A tryptophan on a surface loop, with a lysine and a glutamine nearby, is the most distinctive residue of this site on a bacterial DUF2237 domain-containing protein. The binder is a nanobody of 126 residues. All structures here are modelled, and every change in binding is a prediction rather than a measurement.

Target sequence: MIKNILGTELLACSYDPMTGAFRDGFCKYSDLDPGLHIVAAKVTEGFLEWNKARGNDLVSPKPQWSFPGLKPGDWWCICMGVWLKSKEAGHPLHLRLESCNEKMLEYVSLETLKAWEYKE

Starting nanobody: QVQLVESGGGLVQAGGSLRLSCAVSGRTLSSLALGWFRQAPGKEREFVAGIIWSDGTTYVADSAKGRFTISRDNAKNSVYLQMDSLKPEDTALYYCAAALNPLAFLEDPELTVIYWGQGTQVTVSS

Modelled complex:
Amino acid sequence: MIKNILGTELLACSYDPMTGAFRDGFCKYSDLDPGLHIVAAKVTEGFLEWNKARGNDLVSPKPQWSFPGLKPGDWWCICMGVWLKSKEAGHPLHLRLESCNEKMLEYVSLETLKAWEYKE
Amino acid sequence: QVQLVESGGGLVQAGGSLRLSCAVSGRTLSSLALGWFRQAPGKEREFVAGIIWSDGTTYVADSAKGRFTISRDNAKNSVYLQMDSLKPEDTALYYCAAALNPLAFLEDPELTVIYWGQGTQVTVSS
């Protein structure tokens, strides 16, 4: 059983858009994913603009790769390092805790992660 | 562990052609995306072309579209970059790369690429 940060079964982050390092909807950990796409986060307009300005365009569709582009409000498995950088830059993202991989606890305390839970 | 070894670089006149090869050894390729990046002196590494090993779907960056073609050879566990109509601005160190999915090449490749080759130099003279 793959666990989330709460110690329960890891739930899907999103099937639409289809997310995860394996594009199966889950923020799974793998040693083949050095980016650590383990953070189930709700993207905002501010985050998407900030991320695009730093060279990481998640907005533009790439249909040849089956990527529709993200819109504000979408859930996405974000890189661990990107989530931390965006928080420091003033563009923090709220979390779907049951979909956040337990591996995150190696980087951030549970107390901090719970403080960023998305509510409604 | 996967190893990526590039070859086929060299000196070529503008308008000429080169074919780069990336020999892949180690884990099963069927779950990976393979691609080419390049880095000119004083510039950041930029994406050139990528291919999904399992189905052969390709993407070529706008700067190379119509001139460069990426392909694979299952029997030789190799990926190729055919470069035609070369220009001096194509001069760079060319790297083979592997990632879990192709979006990794366009997201933040310094964080998301699993394996990099050591590179092969392409120099295009005028």

Numbering runs sequentially along each chain, with no antibody scheme. The nanobody meets the target through its CDR2 and CDR3 loops. Each design is built on and compared with the best so far, the incumbent, which at first is the starting sequence.

What does L103->E in CDR3 do? It is predicted to diminish binding greatly. The leucine lies against target R23, F67 and W76, whereas the glutamate version finds no reliable binding position. Burying a charge beside aromatic rings probably costs more than the nearby arginine could repay.

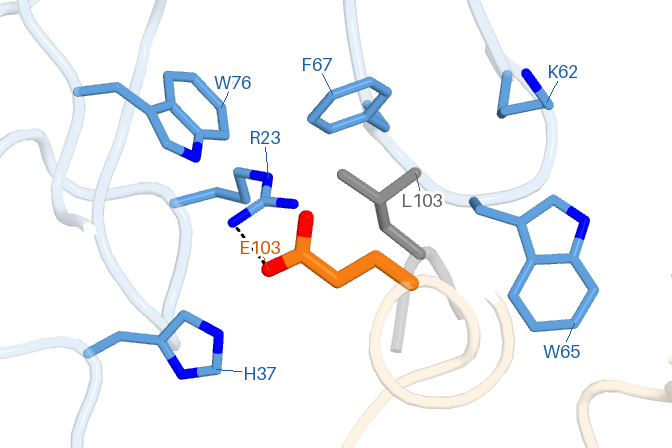
L103->E near target R23, F67 and W76, with the old side chain gray, the new one orange and target residues blue. The close-ups each come from a single predicted structure, whose polar contacts are dashed; a bond that most other predictions lack is treated as absent in the text.

How do L111->Q and Y115->F, both in CDR3, fare together? The modelled interaction gets weaker. In the incumbent, L111 forms a backbone-to-backbone hydrogen bond with target G35, and Y115 has no lasting contact. The new design cannot be placed with confidence. Glutamine could make the same backbone bond, so these contacts do not explain the loss.

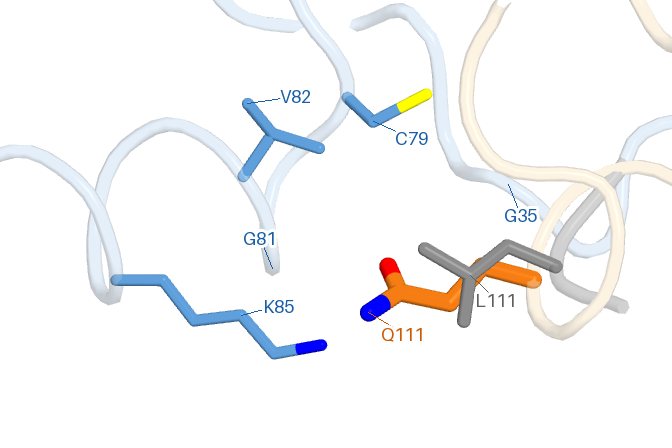
L111->Q beside target G35, G81 and V82.

What happens with L103->W? The replacement is computed to be unfavorable. Tryptophan keeps the contact with target R23 but gives up F67 and W76. Binder F105 reaches target W65, while binder I52 leaves it and N101 loses its hydrogen bond to R23. The indole seems too bulky for the leucine's niche.

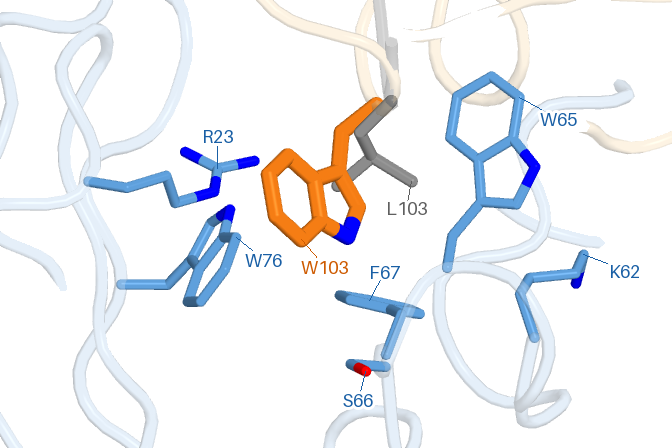
L103->W among target R23, F67 and W76.

What comes of T57->S in CDR2 with L106->F in CDR3? The pair is predicted to boost binding greatly and becomes the incumbent. Threonine only grazes target Q64 and W65, but serine hydrogen-bonds to W65. Phenylalanine keeps leucine's contact with target K62 and adds W65, plausibly because a broad ring suits both a lysine's hydrocarbon stem and an indole. Binder E107 also settles against target H37. Either replacement could be responsible.

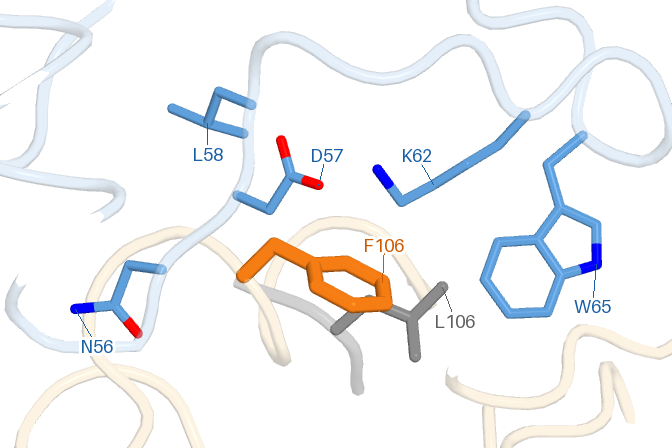
L106->F near target L58, K62 and W65.

How does the target receive T58->A in CDR2 and I114->K in CDR3? The modelled interaction gets much weaker. Position 58 loses its backbone hydrogen bond to target Q64, and lysine merely brushes target D31 and P34, where isoleucine rests on the proline. The nanobody shifts: its P102 leaves target W65, and its L103 trades F67 and W76 for W65 and a hydrogen bond to R23. Losing that aromatic niche may outweigh the new contacts.

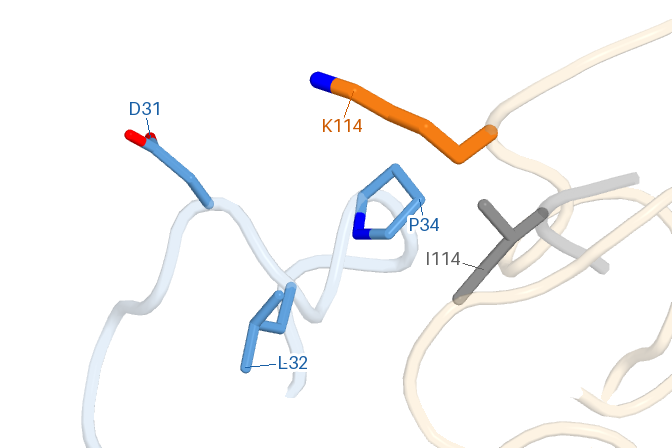
I114->K beside target D31, L32 and P34.

What follows from I52->L in CDR2 together with F106->T? This design is computed to be strongly unfavorable. Both original side chains touch target W65, and F106 also lies along K62; afterward, no dependable complex emerges. A small polar threonine probably cannot cover the ring's area, though the reshaped side chain at 52 may contribute.

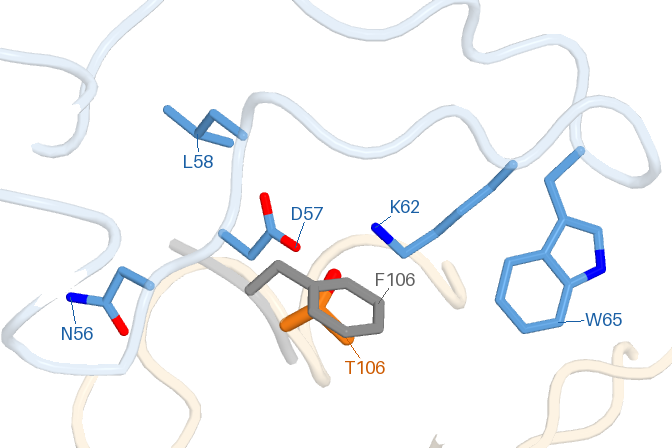
F106->T near target L58, K62 and W65.

What is the effect of D108->G in CDR3? It is predicted to boost binding, and this design takes over as incumbent. Aspartate forms salt bridges with target R54 and K85 and touches V82, while glycine just skims N56. Binder S57 gains a backbone hydrogen bond to target W65, F106 swaps W65 for N56, and E107 loses some contact with H37 and N56. This tally does not explain the gain; perhaps glycine lets the loop relax, and the salt bridges are worth little once the cost of shedding water is paid.

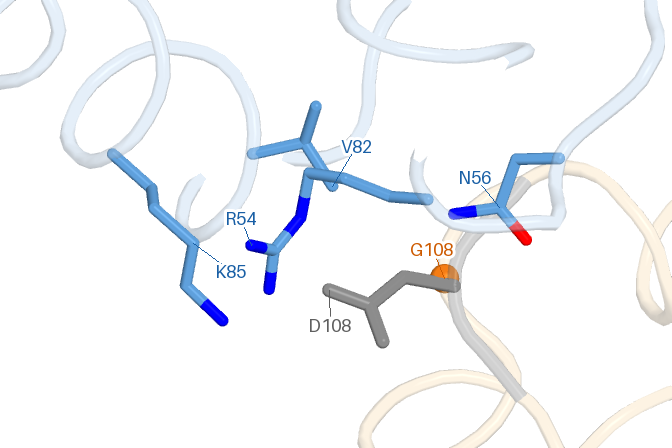
D108->G near target R54, N56, V82 and K85.

Where do Y59->F in CDR2 and F105->I in CDR3 lead? The modelled interaction gets far weaker. Y59 leans on target K62 and W65, F105 hardly reaches N56, and their replacements leave the docking uncertain. The tyrosine's hydroxyl may matter, or F105 may support the loop's shape; the pair cannot tell us which.

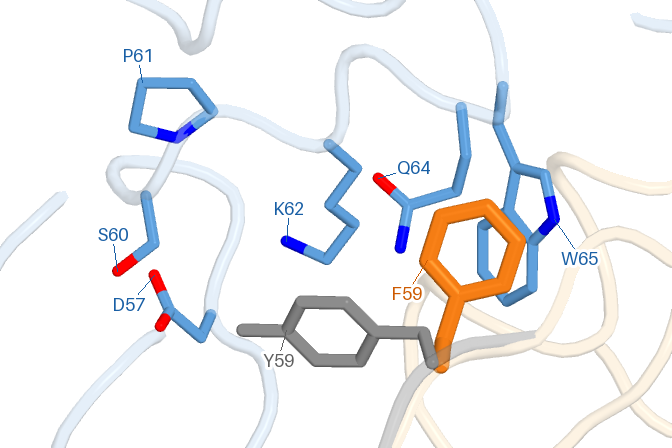
Y59->F, overlaid on the earlier design's pose, near target K62, Q64 and W65.

What about L100->H with G108->Y, both in CDR3? Together they are predicted to diminish binding sharply, with no trustworthy pose. L100 sits against target A21, F22 and D33, a partly nonpolar patch that may suit histidine poorly. Tyrosine could also crowd the space by target N56 or restrict a backbone that glycine leaves flexible.

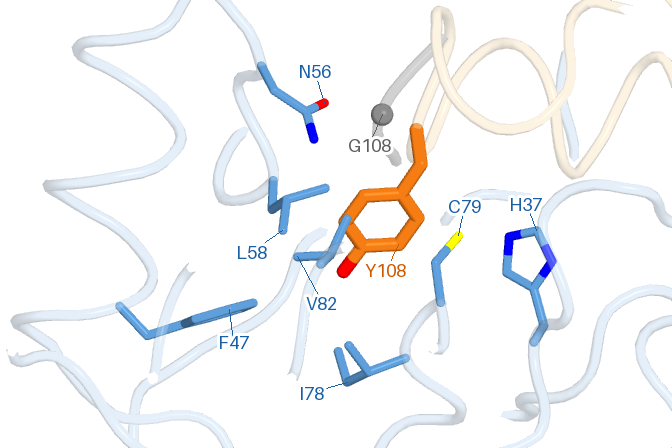
G108->Y near target H37, N56, L58 and V82.

How does L111->F compare? Predicted binding is essentially unchanged, so the incumbent stays. Phenylalanine retains the backbone bond to target G35 and the contact with G81, and extends along the helix to V82 and K85. Meanwhile, binder S57 loses its backbone bond to target W65. There appears to be room for a ring here, but no net reward.

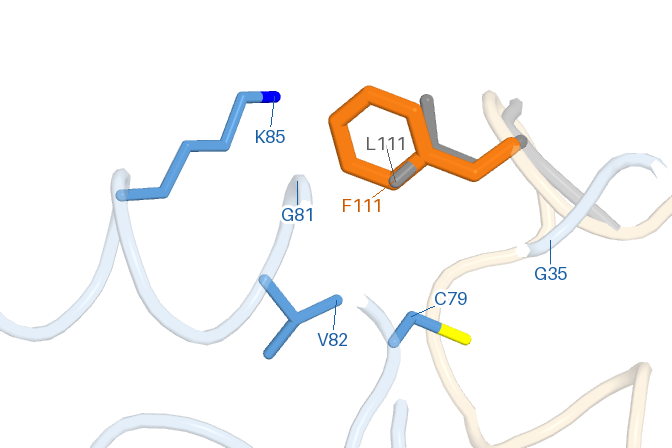
L111->F beside target G35, G81, V82 and K85.

What do T112->L and I114->L in CDR3 bring? They are computed to be highly unfavorable. T112 lies at the fringe of target P34, G35, H37 and C79, and I114 rests on P34; with two leucines, the model settles on no clear arrangement. Both original residues branch next to the backbone, which may help hold this stretch extended.

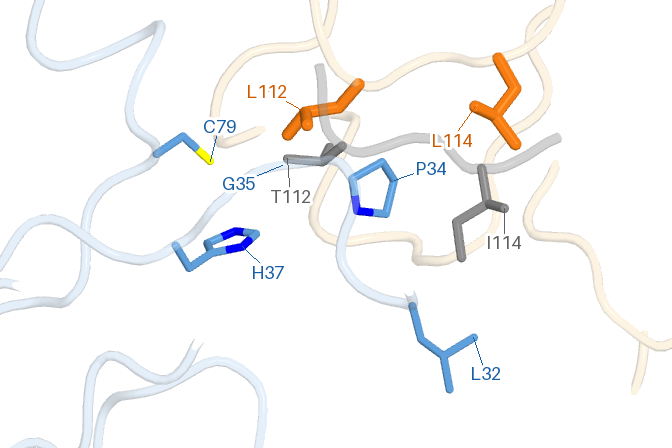
T112->L and I114->L near target P34, G35, H37 and C79.

How do the CDR2 neighbors S57->N and T58->G turn out? The modelled interaction gets stronger, making this the incumbent. Asparagine keeps the backbone hydrogen bond to target W65, drops serine's other bond to it, and lies against Q64. Glycine gives up the backbone bond to Q64, so losing that bond is not necessarily harmful. Binder F106 regains target W65. A more flexible CDR2 may seat better, though neither replacement can be credited alone.

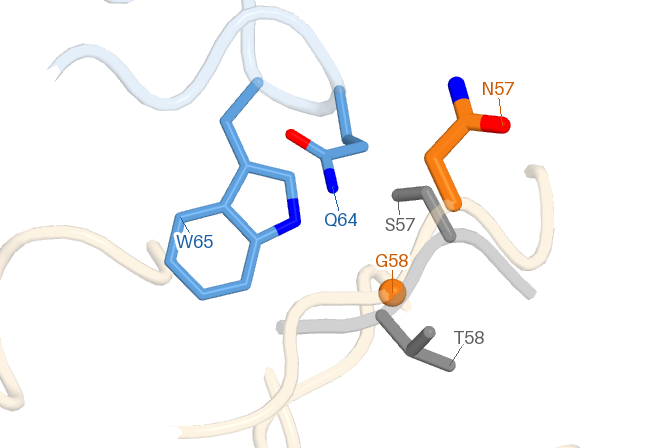
S57->N and T58->G beside target Q64 and W65.

What does F106->I change? It is predicted to diminish binding substantially. Phenylalanine now spans target N56, D57, L58, K62 and W65, and isoleucine misses D57 and W65. Binder L103 picks up W65, but E107 leaves target L58, and binder D62 comes near the like-charged target D57. Being hydrophobic seems insufficient without the ring's reach.

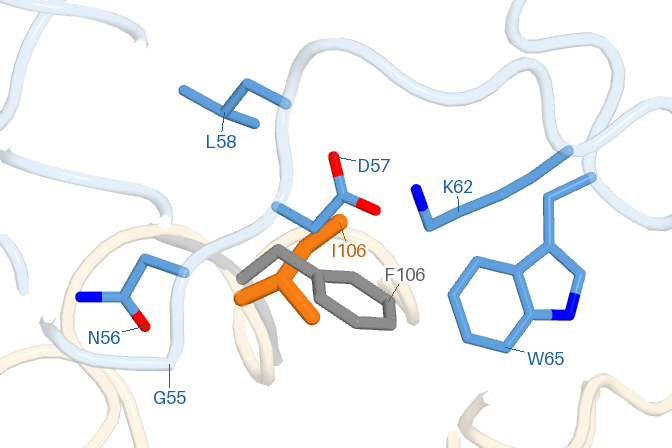
F106->I among target N56, D57, L58, K62 and W65.

What results from N57->L? It is computed to be about neutral and is not carried forward. Leucine, like asparagine, touches target Q64 and makes the backbone bond to W65. Binder G58 and Y59 add contacts with Q64, to no clear benefit. The asparagine's amide therefore looks dispensable.

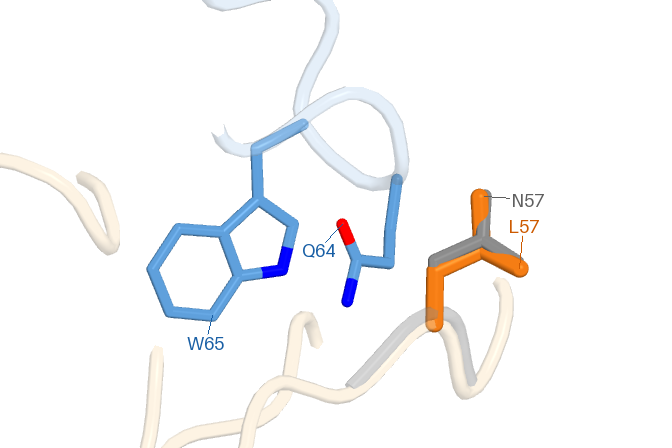
N57->L beside target Q64 and W65.

And F106->K? The modelled interaction gets markedly weaker. The ring's contacts, from target N56 to W65, give way to an unresolved pose. Although target D57 offers an opposite charge, lysine would sit close to K62 and against nonpolar L58 and W65, probably a poor exchange.

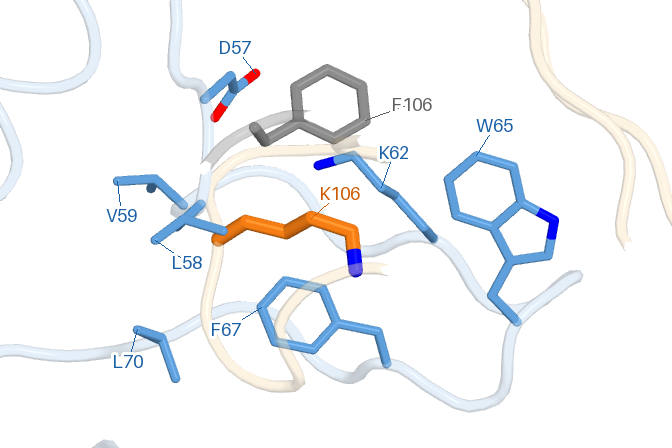
F106->K, overlaid on the earlier design's pose, near target D57, L58, K62 and W65.

How do L103->I and V113->S in CDR3 perform? The combination is computed to be very unfavorable. Leucine touches target F67 and W76, but isoleucine reaches only F67. Serine, like valine, scarcely meets target P34. Binder F106 loses target L58, while R27 gains target L32. Isoleucine's earlier branch may fit the niche badly, although serine could also unsettle the loop.

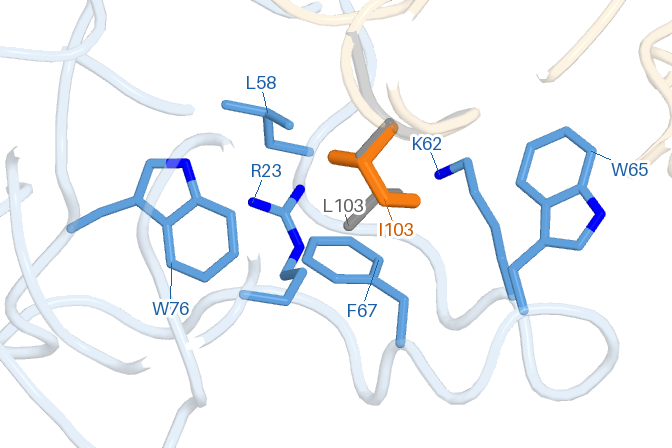
L103->I near target R23, F67 and W76.

The best design overall carries T57->N, T58->G, L106->F and D108->G. It has a confidently modelled interface and is predicted to bind far more strongly than the starting nanobody.

Final nanobody: QVQLVESGGGLVQAGGSLRLSCAVSGRTLSSLALGWFRQAPGKEREFVAGIIWSDGNGYVADSAKGRFTISRDNAKNSVYLQMDSLKPEDTALYYCAAALNPLAFFEGPELTVIYWGQGTQVTVSS

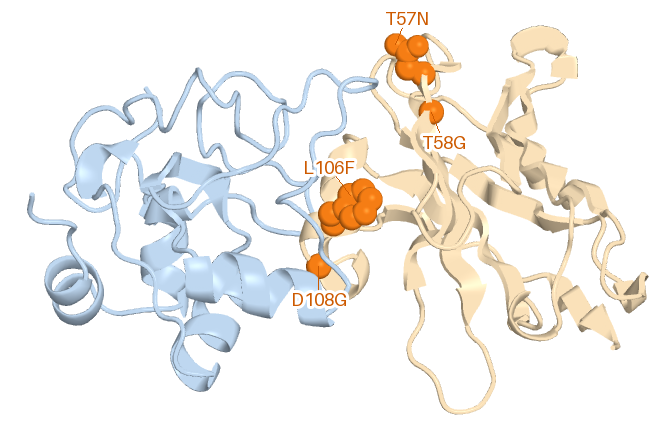
The final complex, with the target pale blue, the binder pale orange and side chains that differ from the start as orange spheres.

What does this target want from a binder? The predictions favor surrounding target W65 with binder I52, Y59, P102 and F106, plus a backbone hydrogen bond from position 57, where asparagine and leucine serve equally. They favor phenylalanine at 106, bridging target L58, K62 and W65, and leucine at 103, against F67 and W76. Glycine is preferred to aspartate at 108, and glycine at 58 does well alongside N57.

The rest of the modelled interface comes from binder L100 on target F22, L32 and D33, N101 bonding to A21, E107 bonding to H37 and W76, E110 pairing with R54, and I114 on P34. Position 111 bonds to target G35 through its backbone and accepts leucine or phenylalanine.

The predictions argue against glutamate or tryptophan at 103, and isoleucine or lysine at 106. Replacements at 52, 59, 100 and 114 lose only in pairs, so keeping those residues is a precaution. Throughout, the models appear to favor a close nonpolar fit over extra bulk or charge.